Researcher: The target is a helix-turn-helix type 11 domain-containing protein, and the site spans helices and loops near the start of its sequence. The binder is an antibody Fv.

Target: MNIVDYIPVGYQNAVTRKQLCILTGLSDRKVRDLIADARRETPIINQQDSKGYYIPDTGSIIDMCALRRYVKQEEHRLKSIGWSLKAARRAAGDE

Starting design: VH: EVKLVESGGDLVKPGGSLKLSCAASGFTFSDYDMSWVRQTPDKRLEWVATISSSGGSTYYPDSVKGRFTISRDNAKNTLYLQMSSLKSEDTAMYYCARNQFVGMKDMRYWGQGTTVTVSS VL: DIELTQSPSSLTVTAGEKVTMSCKSSQSLYNSEFDRNFLTWYQQKPGQPPKLLIYWASARLSGVPDRFTGSGSGRDFTLTISSVQAEDLAVYYCQNTLNYRVTFGAGTKLELK

Predicted complex (target, then binder):
């Protein structure tokens, strides 16, 4: 199943995970797994405001701002993981 | 690409029978609900039947219930409509369609249609 | 059954003009589970099958130009084309998706000069 077919375009059309379960007929666990996998290829945003998931509308200034914020947040998380991993690699490689 | 190709439309006499087929490709056929919709000569659209992705549930309007049977073969990626006791009112272009969501019967993708004419 | 009445039956306009067409339902199409109105708009160009444009009254499908806007709630719905293009020559249909008894409006035919 391609979960992207069920995720609407535009923040104003966002759907909750519960609503996605209804739209797809799938369990909550399966929907979460499919969203995580789909994010490898497609930006799927949840603003953590109880409105749920959407694909950013490229014609919307608001959505494109949200996409840019999402990118910055993910870049920051990646840097943070890299810093923690650097310390662990150093400890492992000092043998 | 999602592709739906209908076949089996023909000229039949009132009271006759006909079986339509729809060959699906470009998607996992067994994941989706499917529908038939017809367009009459006056260009009105009329929903004809819907079948769930597994084939376990079927739905019809009163105008065709008992005369038409929707079915699917998920191994062959094919949707069917068996029509019997055909009436002149059944004359239309018949479209195969893939539904957008489970339990909601809007049609995300449509085939090009096959024509059924019921005439004496 | 839910009846959908579309108006006008046809329109003739010049490219670049704003077009508004109506779909009125005999019953409310509001669904409380989704907090959405379950109305779908289709475009059918000459010689082609219908194409889904808008679902839930106002949600544009991916790839649908932003000049198409769906609006309304309850029983009264509107499709607006902000600046009509030559390729918009079509018949526009509304459809209820609230219950299993699917119904369509009779269509609004858009013609261009």
């Amino acid at each position: 199943m391609n979960i992207v077919d069920y995720i609407p375009v535009g923040y104003q059309n966002a759907v909750t995970r519960k609503q996605l379960c209804i739209l797809t007929g799938l369990s909550d666990r399966k929907v979460r797994d499919l969203i995580a996998d789909a994010r490898r290829e497609t930006p799927i945003i949840n603003q953590q405001d109880s409105k749920g998931y959407y694909i950013p509308d490229t014609g919307s200034i608001i959505d494109m701002c949200a996409l840019r914020r999402y990118v910055k947040q993910e870049e920051h998380r990646l840097k943070s993981i890299g810093w923690s991993l650097k310390a662990a690699r150093r400890a492992a490689g000092d043998e | 690409e999602v592709k739906l190709v209908e076949s089996g439309g023909d000229l039949v006499k009132p009271g006759g029978s006909l079986k339509l087929s729809c060959a699906a490709s470009g998607f996992t056929f067994s994941d989706y609900d499917m529908s038939w919709v017809r367009q009459t000569p006056d260009k009105r659209l009329e929903w004809v039947a819907t079948i769930s992705s597994s084939g376990g549930s079927t739905y019809y309007p009163d105008s065709v219930k008992g005369r038409f049977t929707i079915s699917r073969d998920n191994a062959k990626n094919t949707l069917y409509l068996q029509m019997s006791s055909l009436k002149s009112e059944d004359t239309a272009m018949y479209y195969c369609a893939r539904n957008q969501f489970v339990g909601m019967k809007d049609m995300r993708y449509w085939g090009q249609g096959t024509t059924v004419t019921v005439s004496s | 059954d839910i009846e959908l009445t579309q108006s006008p039956s046809s329109l003739t306009v010049t490219a670049g003009e704003k077009v508004t067409m109506s779909c009125k339902s005999s019953q409310s199409l509001y669904n409380s589970e989704f907090d959405r109105n379950f109305l779908t708009w289709y475009q059918q160009k000459p010689g082609q099958p219908p194409k889904l444009l808008i679902y839930w009254a106002s949600a544009r499908l991916s790839g649908v130009p932003d000049r198409f806007t769906g609006s309304g709630s309850g029983r009264d719905f509107t499709l607006t084309i902000s600046s009509v293009q030559a390729e918009d020559l079509a018949v526009y249909y509304c459809q209820n998706t609230l219950n299993y008894r699917v119904t369509f409006g009779a269509g609004t035919k858009l013609e261009l000069k």

Modeller: Every structure and change in binding here comes from computation, not measurement. Numbering is sequential along each chain. At the start, heavy F101, heavy V102, light F34 and light W56 surround target L23, with polar contacts on either side.

Researcher: Are heavy V to S at position 102, light F to N at 34 and light W to L at 56 likely to make it stickier?

Modeller: No, likely far less sticky, so the starting design remains the incumbent, our best so far. All three original residues rest against target L23, and the mutant has no reliable pose. Smaller or polar replacements probably cover that leucine poorly.

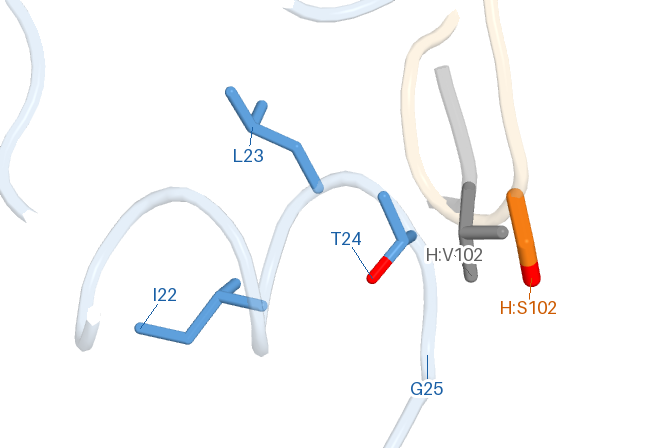
Heavy V to S at position 102, overlaid on the incumbent's pose, with the old side chain gray, the new orange and target I22 through G25 blue. Here and below, any dashes link polar atoms that lie close in one sampled model; the text follows the consensus of the predictions, so the two can differ.

Researcher: Is it favourable to combine heavy Y to K at position 32, heavy R to K at 98 and light Y to M at 55?

Modeller: No, it is predicted to be very unfavourable. In the incumbent, target D5 takes a hydrogen bond from heavy Y32 and a salt bridge from heavy R98, while light Y55, in the framework, grazes target P8. The mutant cannot be placed confidently, so disruption around that aspartate is only an inference.

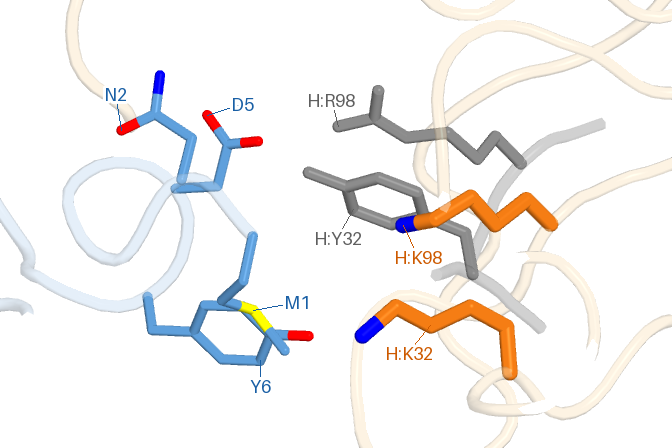
Heavy Y to K at position 32 and R to K at 98, with target D5 and Y6.

Researcher: Are heavy V to H at position 102 and M to F at 107 bad news?

Modeller: No, good news: predicted binding rises, and both are carried forward. In CDR-H3, heavy H102 keeps valine's backbone hydrogen bond to target L23, while its packing shifts from target L23 and T24 to T24 and G25. Heavy M104 now settles against target L23. Heavy 107 has no stable target contact either way, and neither substitution can take sole credit.

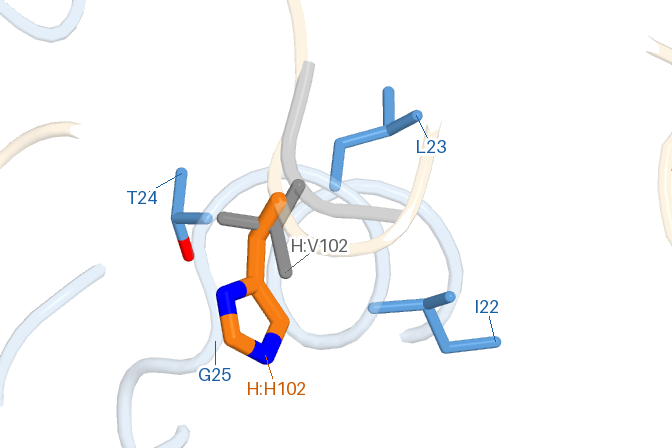
Heavy V to H at position 102, with target L23, T24 and G25.

Researcher: With F to S at both heavy position 101 and light position 34, is the mutant better, worse or the same?

Modeller: Far worse, as modelled, with no dependable pose. Heavy F101 covers target Y6 and L23, and light F34 covers target Q19, I22 and L23. Serines are probably too small and polar to bury that surface.

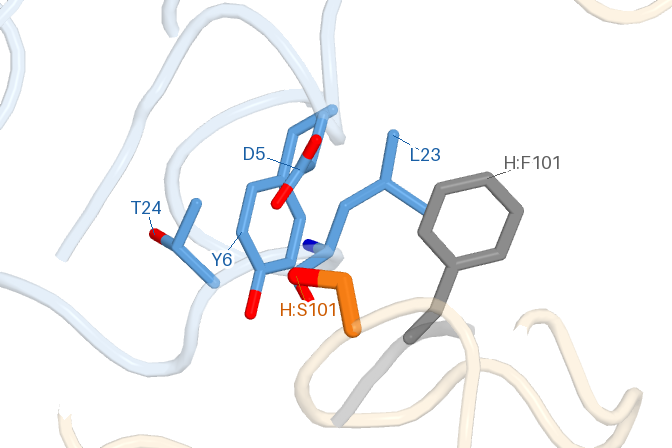
Heavy F to S at position 101, overlaid on the incumbent's pose, with target Y6 and L23.

Researcher: Say we introduce heavy Q to M at position 100 and K to T at 105. Gain, loss or no real change?

Modeller: A predicted gain, making this the incumbent. Heavy 100 only brushes target Y6 before and after, and heavy 105 makes no lasting contact. The contacts don't explain the improvement.

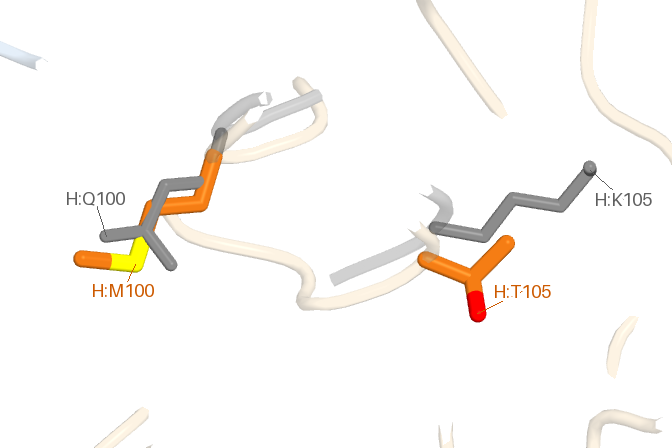
Heavy Q to M at position 100 and K to T at 105, with no target residue near enough to draw.

Researcher: Do heavy Y to H at position 32, S to N at 53 and R to K at 108 weaken or strengthen binding?

Modeller: Neither; computed binding is about steady, and the incumbent stays. Heavy H32 in CDR-H1 still lies against target Y6 and hydrogen-bonds to it instead of D5, suggesting another polar ring can serve. Heavy 53 stays out of steady contact, and heavy K108 just reaches target D5.

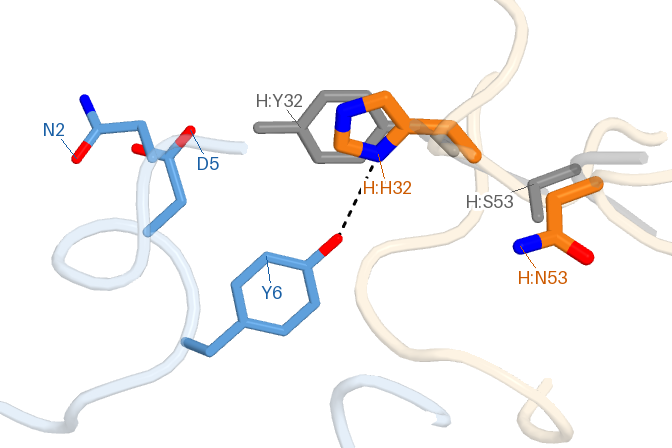
Heavy Y to H at position 32 and S to N at 53, with target D5 and Y6.

Researcher: Are heavy D to T at position 31 and R to K at 98 likely to make it stickier?

Modeller: No, likely about unchanged, so neither is kept. Heavy T31 still leans on target M1 but loses the hydrogen bond to its backbone. At heavy 98, the salt bridge to target D5 dwindles to a faint touch. Neither bond seems essential here.

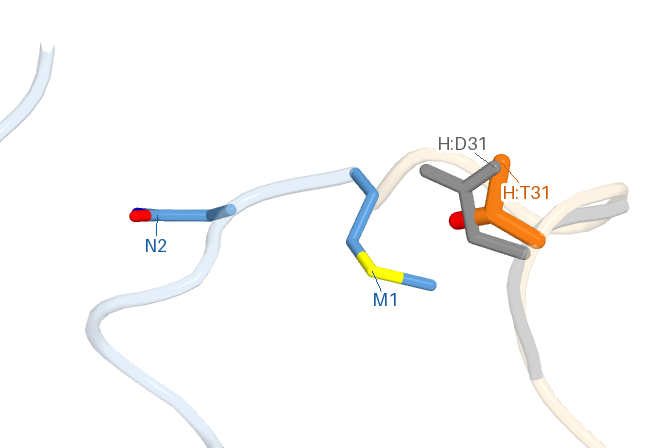
Heavy D to T at position 31, with target M1 and N2.

Researcher: Would heavy D to S at position 31, Y to F at 32 and R to V at 98 be favourable?

Modeller: No, strongly unfavourable in the prediction. Heavy S31 and F32 merely skim target M1 and Y6. Without tyrosine's hydroxyl and arginine's charge, both bonds to target D5 disappear. The incumbent's salt bridge from light E33 to target K18 goes too. This edge may tolerate some losses, but not all together.

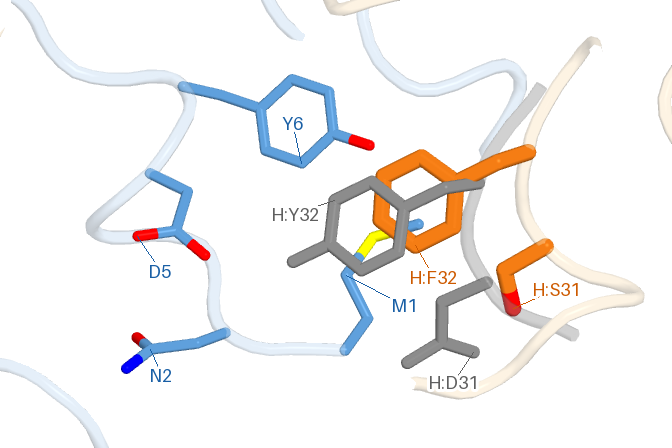
Heavy Y to F at position 32 and D to S at 31, with target M1, D5 and Y6.

Researcher: Are light E to P at position 33 and Y to V at 55 bad news?

Modeller: Yes, predicted binding suffers badly, and no trustworthy pose emerges. Besides pairing with target K18, light E33 makes a backbone hydrogen bond to target Q19 and touches I22. Proline removes the charge and may distort CDR-L1, though shrinking light Y55 near target P8 could also matter.

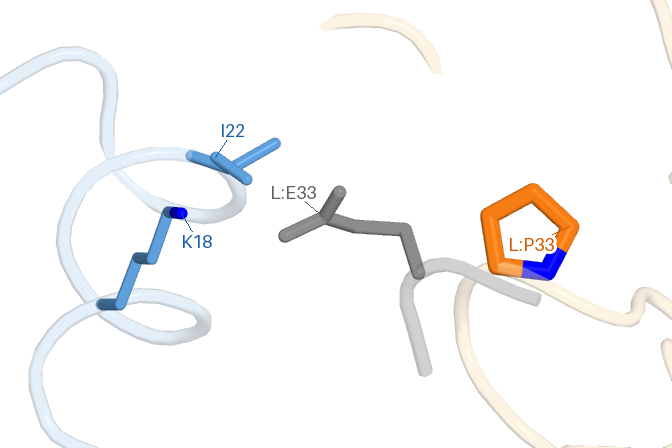
Light E to P at position 33, with target K18 and I22.

Researcher: Is a mutant with heavy H to V at position 102 and light R to K at 36 better than the incumbent, worse or the same?

Modeller: Worse, by prediction. Heavy V102 returns to target L23 and T24. Light R36 hydrogen-bonds to the backbone of target N13 and A14, whereas lysine bonds only to A14 and rests against N13. Heavy D31 loses its hydrogen bond, and heavy Y32 its hold on target D5 and Y6. New links from light S58 to target N13 and light R60 to target D57 apparently don't compensate.

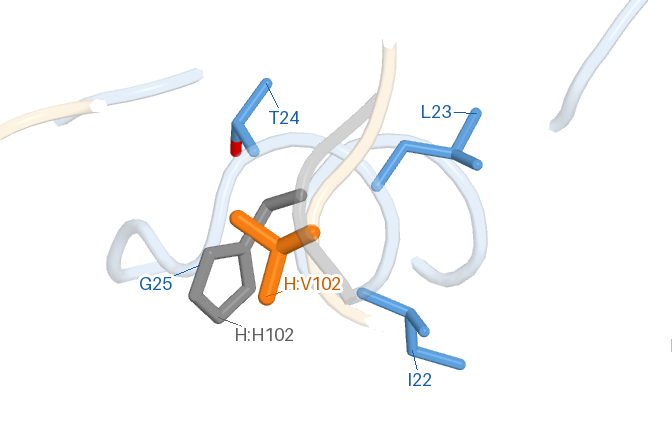
Heavy H to V at position 102, with target L23, T24 and G25.

Researcher: Suppose we make heavy Y to L at position 32, heavy F to G at 101 and light F to M at 34. Gain, loss or no real change?

Modeller: A large predicted loss, with the pose unresolved. The substitutions strip away aromatic rings covering target Y6, I22 and L23. Glycine plausibly leaves a hole, but its effect isn't isolated.

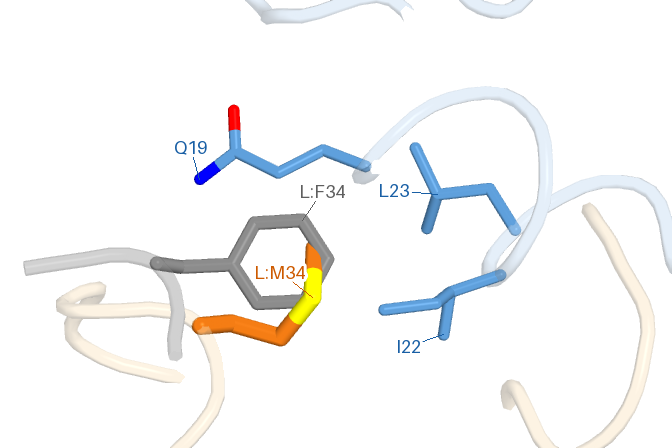
Light F to M at position 34, with target Q19, I22 and L23.

Researcher: Do heavy D to F at position 31 and light F to Y at 34 weaken or strengthen binding?

Modeller: They greatly weaken modelled binding and leave the pose uncertain. Phenylalanine's side chain cannot replace heavy D31's hydrogen bond to target M1, and light Y34 brings a hydroxyl toward target I22 and L23. Since that bond seemed dispensable earlier, I suspect the added bulk or a buried hydroxyl.

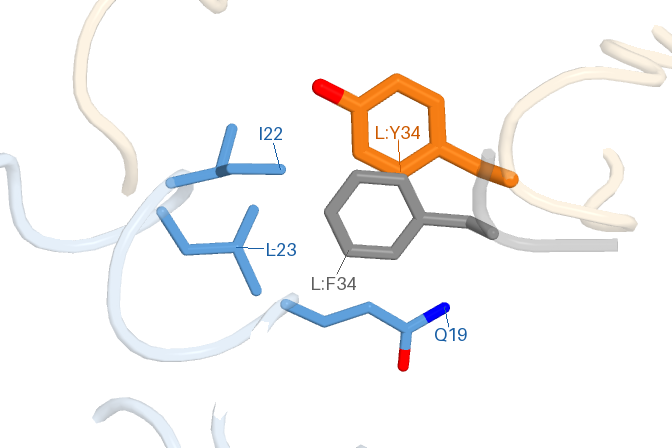
Light F to Y at position 34, with target Q19, I22 and L23.

Researcher: Should heavy D to R at position 31 and light F to L at 34 make it stickier?

Modeller: No, it is expected to be less sticky. Heavy R31 meets target M1 without the hydrogen bond. Light L34 retains contact with target Q19, I22 and L23 and adds a backbone hydrogen bond to Q19, but light E33 loses its bonds to target K18 and Q19. Leucine may seat the loop differently.

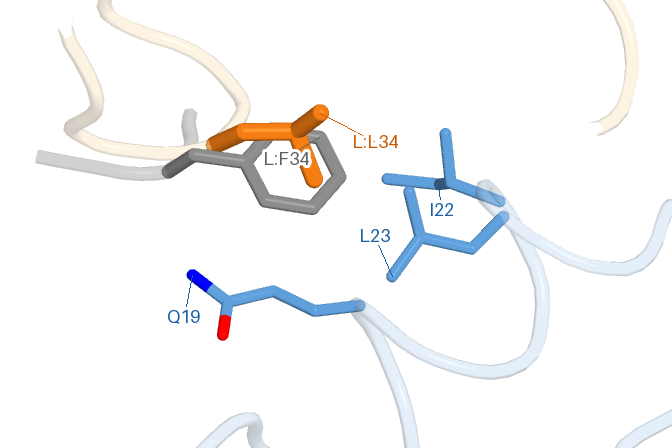
Light F to L at position 34, with target Q19, I22 and L23.

Researcher: Are heavy M to F at position 104, heavy D to E at 106 and light S to R at 58 favourable?

Modeller: Yes, favourable as predicted, and all three join the incumbent. Where methionine meets target L23 alone, heavy F104 also reaches I22, plausibly burying more hydrophobic surface. Light R58 in CDR-L2 newly grazes target Q12 and N13, while heavy 106 still lacks a stable contact. Their individual shares are unknown.

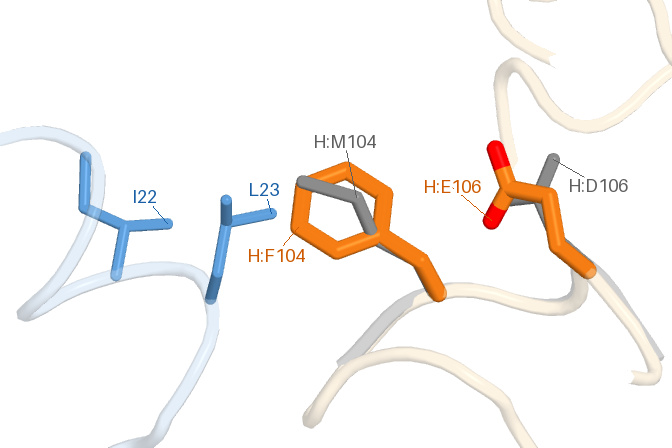
Heavy M to F at position 104 and D to E at 106, with target I22 and L23.

Researcher: Are heavy F to L at position 101 and light R to K at 36 bad news?

Modeller: Yes, computed binding falls sharply. Heavy L101 still meets target Y6 and L23, but light K36 again drops the hydrogen bond to target N13. Heavy Y32 loses its bond to target D5, heavy F104 its contact with target I22, and light E33 its bridge to target K18. These conservative substitutions seem to loosen the wider fit.

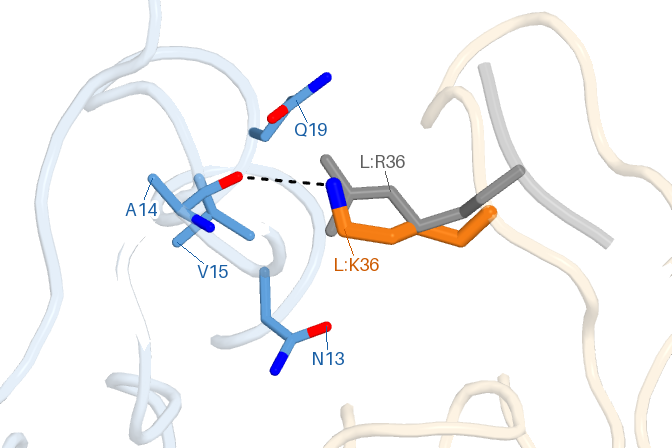
Light R to K at position 36, with target N13, A14 and V15.

Researcher: Which design is best overall?

Modeller: The one carrying heavy M100, H102, F104, T105, E106 and F107 with light R58. It is predicted to bind far better than the start, with a confidently modelled interface.

Final design: VH: EVKLVESGGDLVKPGGSLKLSCAASGFTFSDYDMSWVRQTPDKRLEWVATISSSGGSTYYPDSVKGRFTISRDNAKNTLYLQMSSLKSEDTAMYYCARNMFHGFTEFRYWGQGTTVTVSS VL: DIELTQSPSSLTVTAGEKVTMSCKSSQSLYNSEFDRNFLTWYQQKPGQPPKLLIYWARARLSGVPDRFTGSGSGRDFTLTISSVQAEDLAVYYCQNTLNYRVTFGAGTKLELK

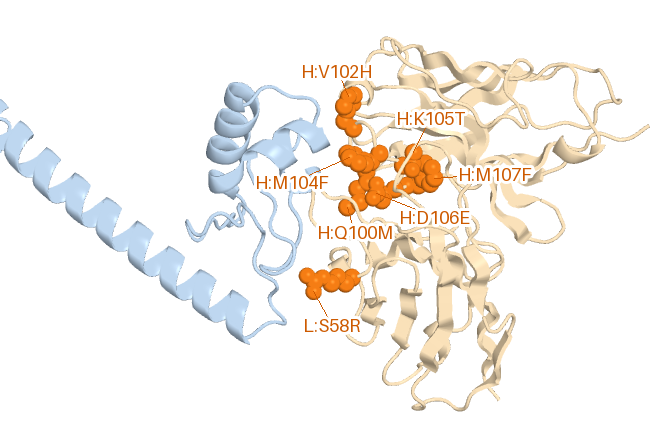
The final complex, with the target pale blue, the binder pale orange and side chains that differ from the start as orange spheres.

Researcher: What does this target want from a binder?

Modeller: The predictions favour aromatic cover over target Y6, I22 and L23, supplied by heavy F101 and F104 and light F34 and W56, with heavy H102 alongside. Around that core, they favour light E33's negative charge at target K18, light R36's hydrogen bonds to the target backbone at N13 and A14, and a polar ring at heavy 32.

Heavy 31 and 98 tolerate threonine and lysine together. The predictions argue against abandoning target D5 entirely, shrinking the core rings or making them polar, although every mutant combines substitutions, so each single-position preference remains an inference.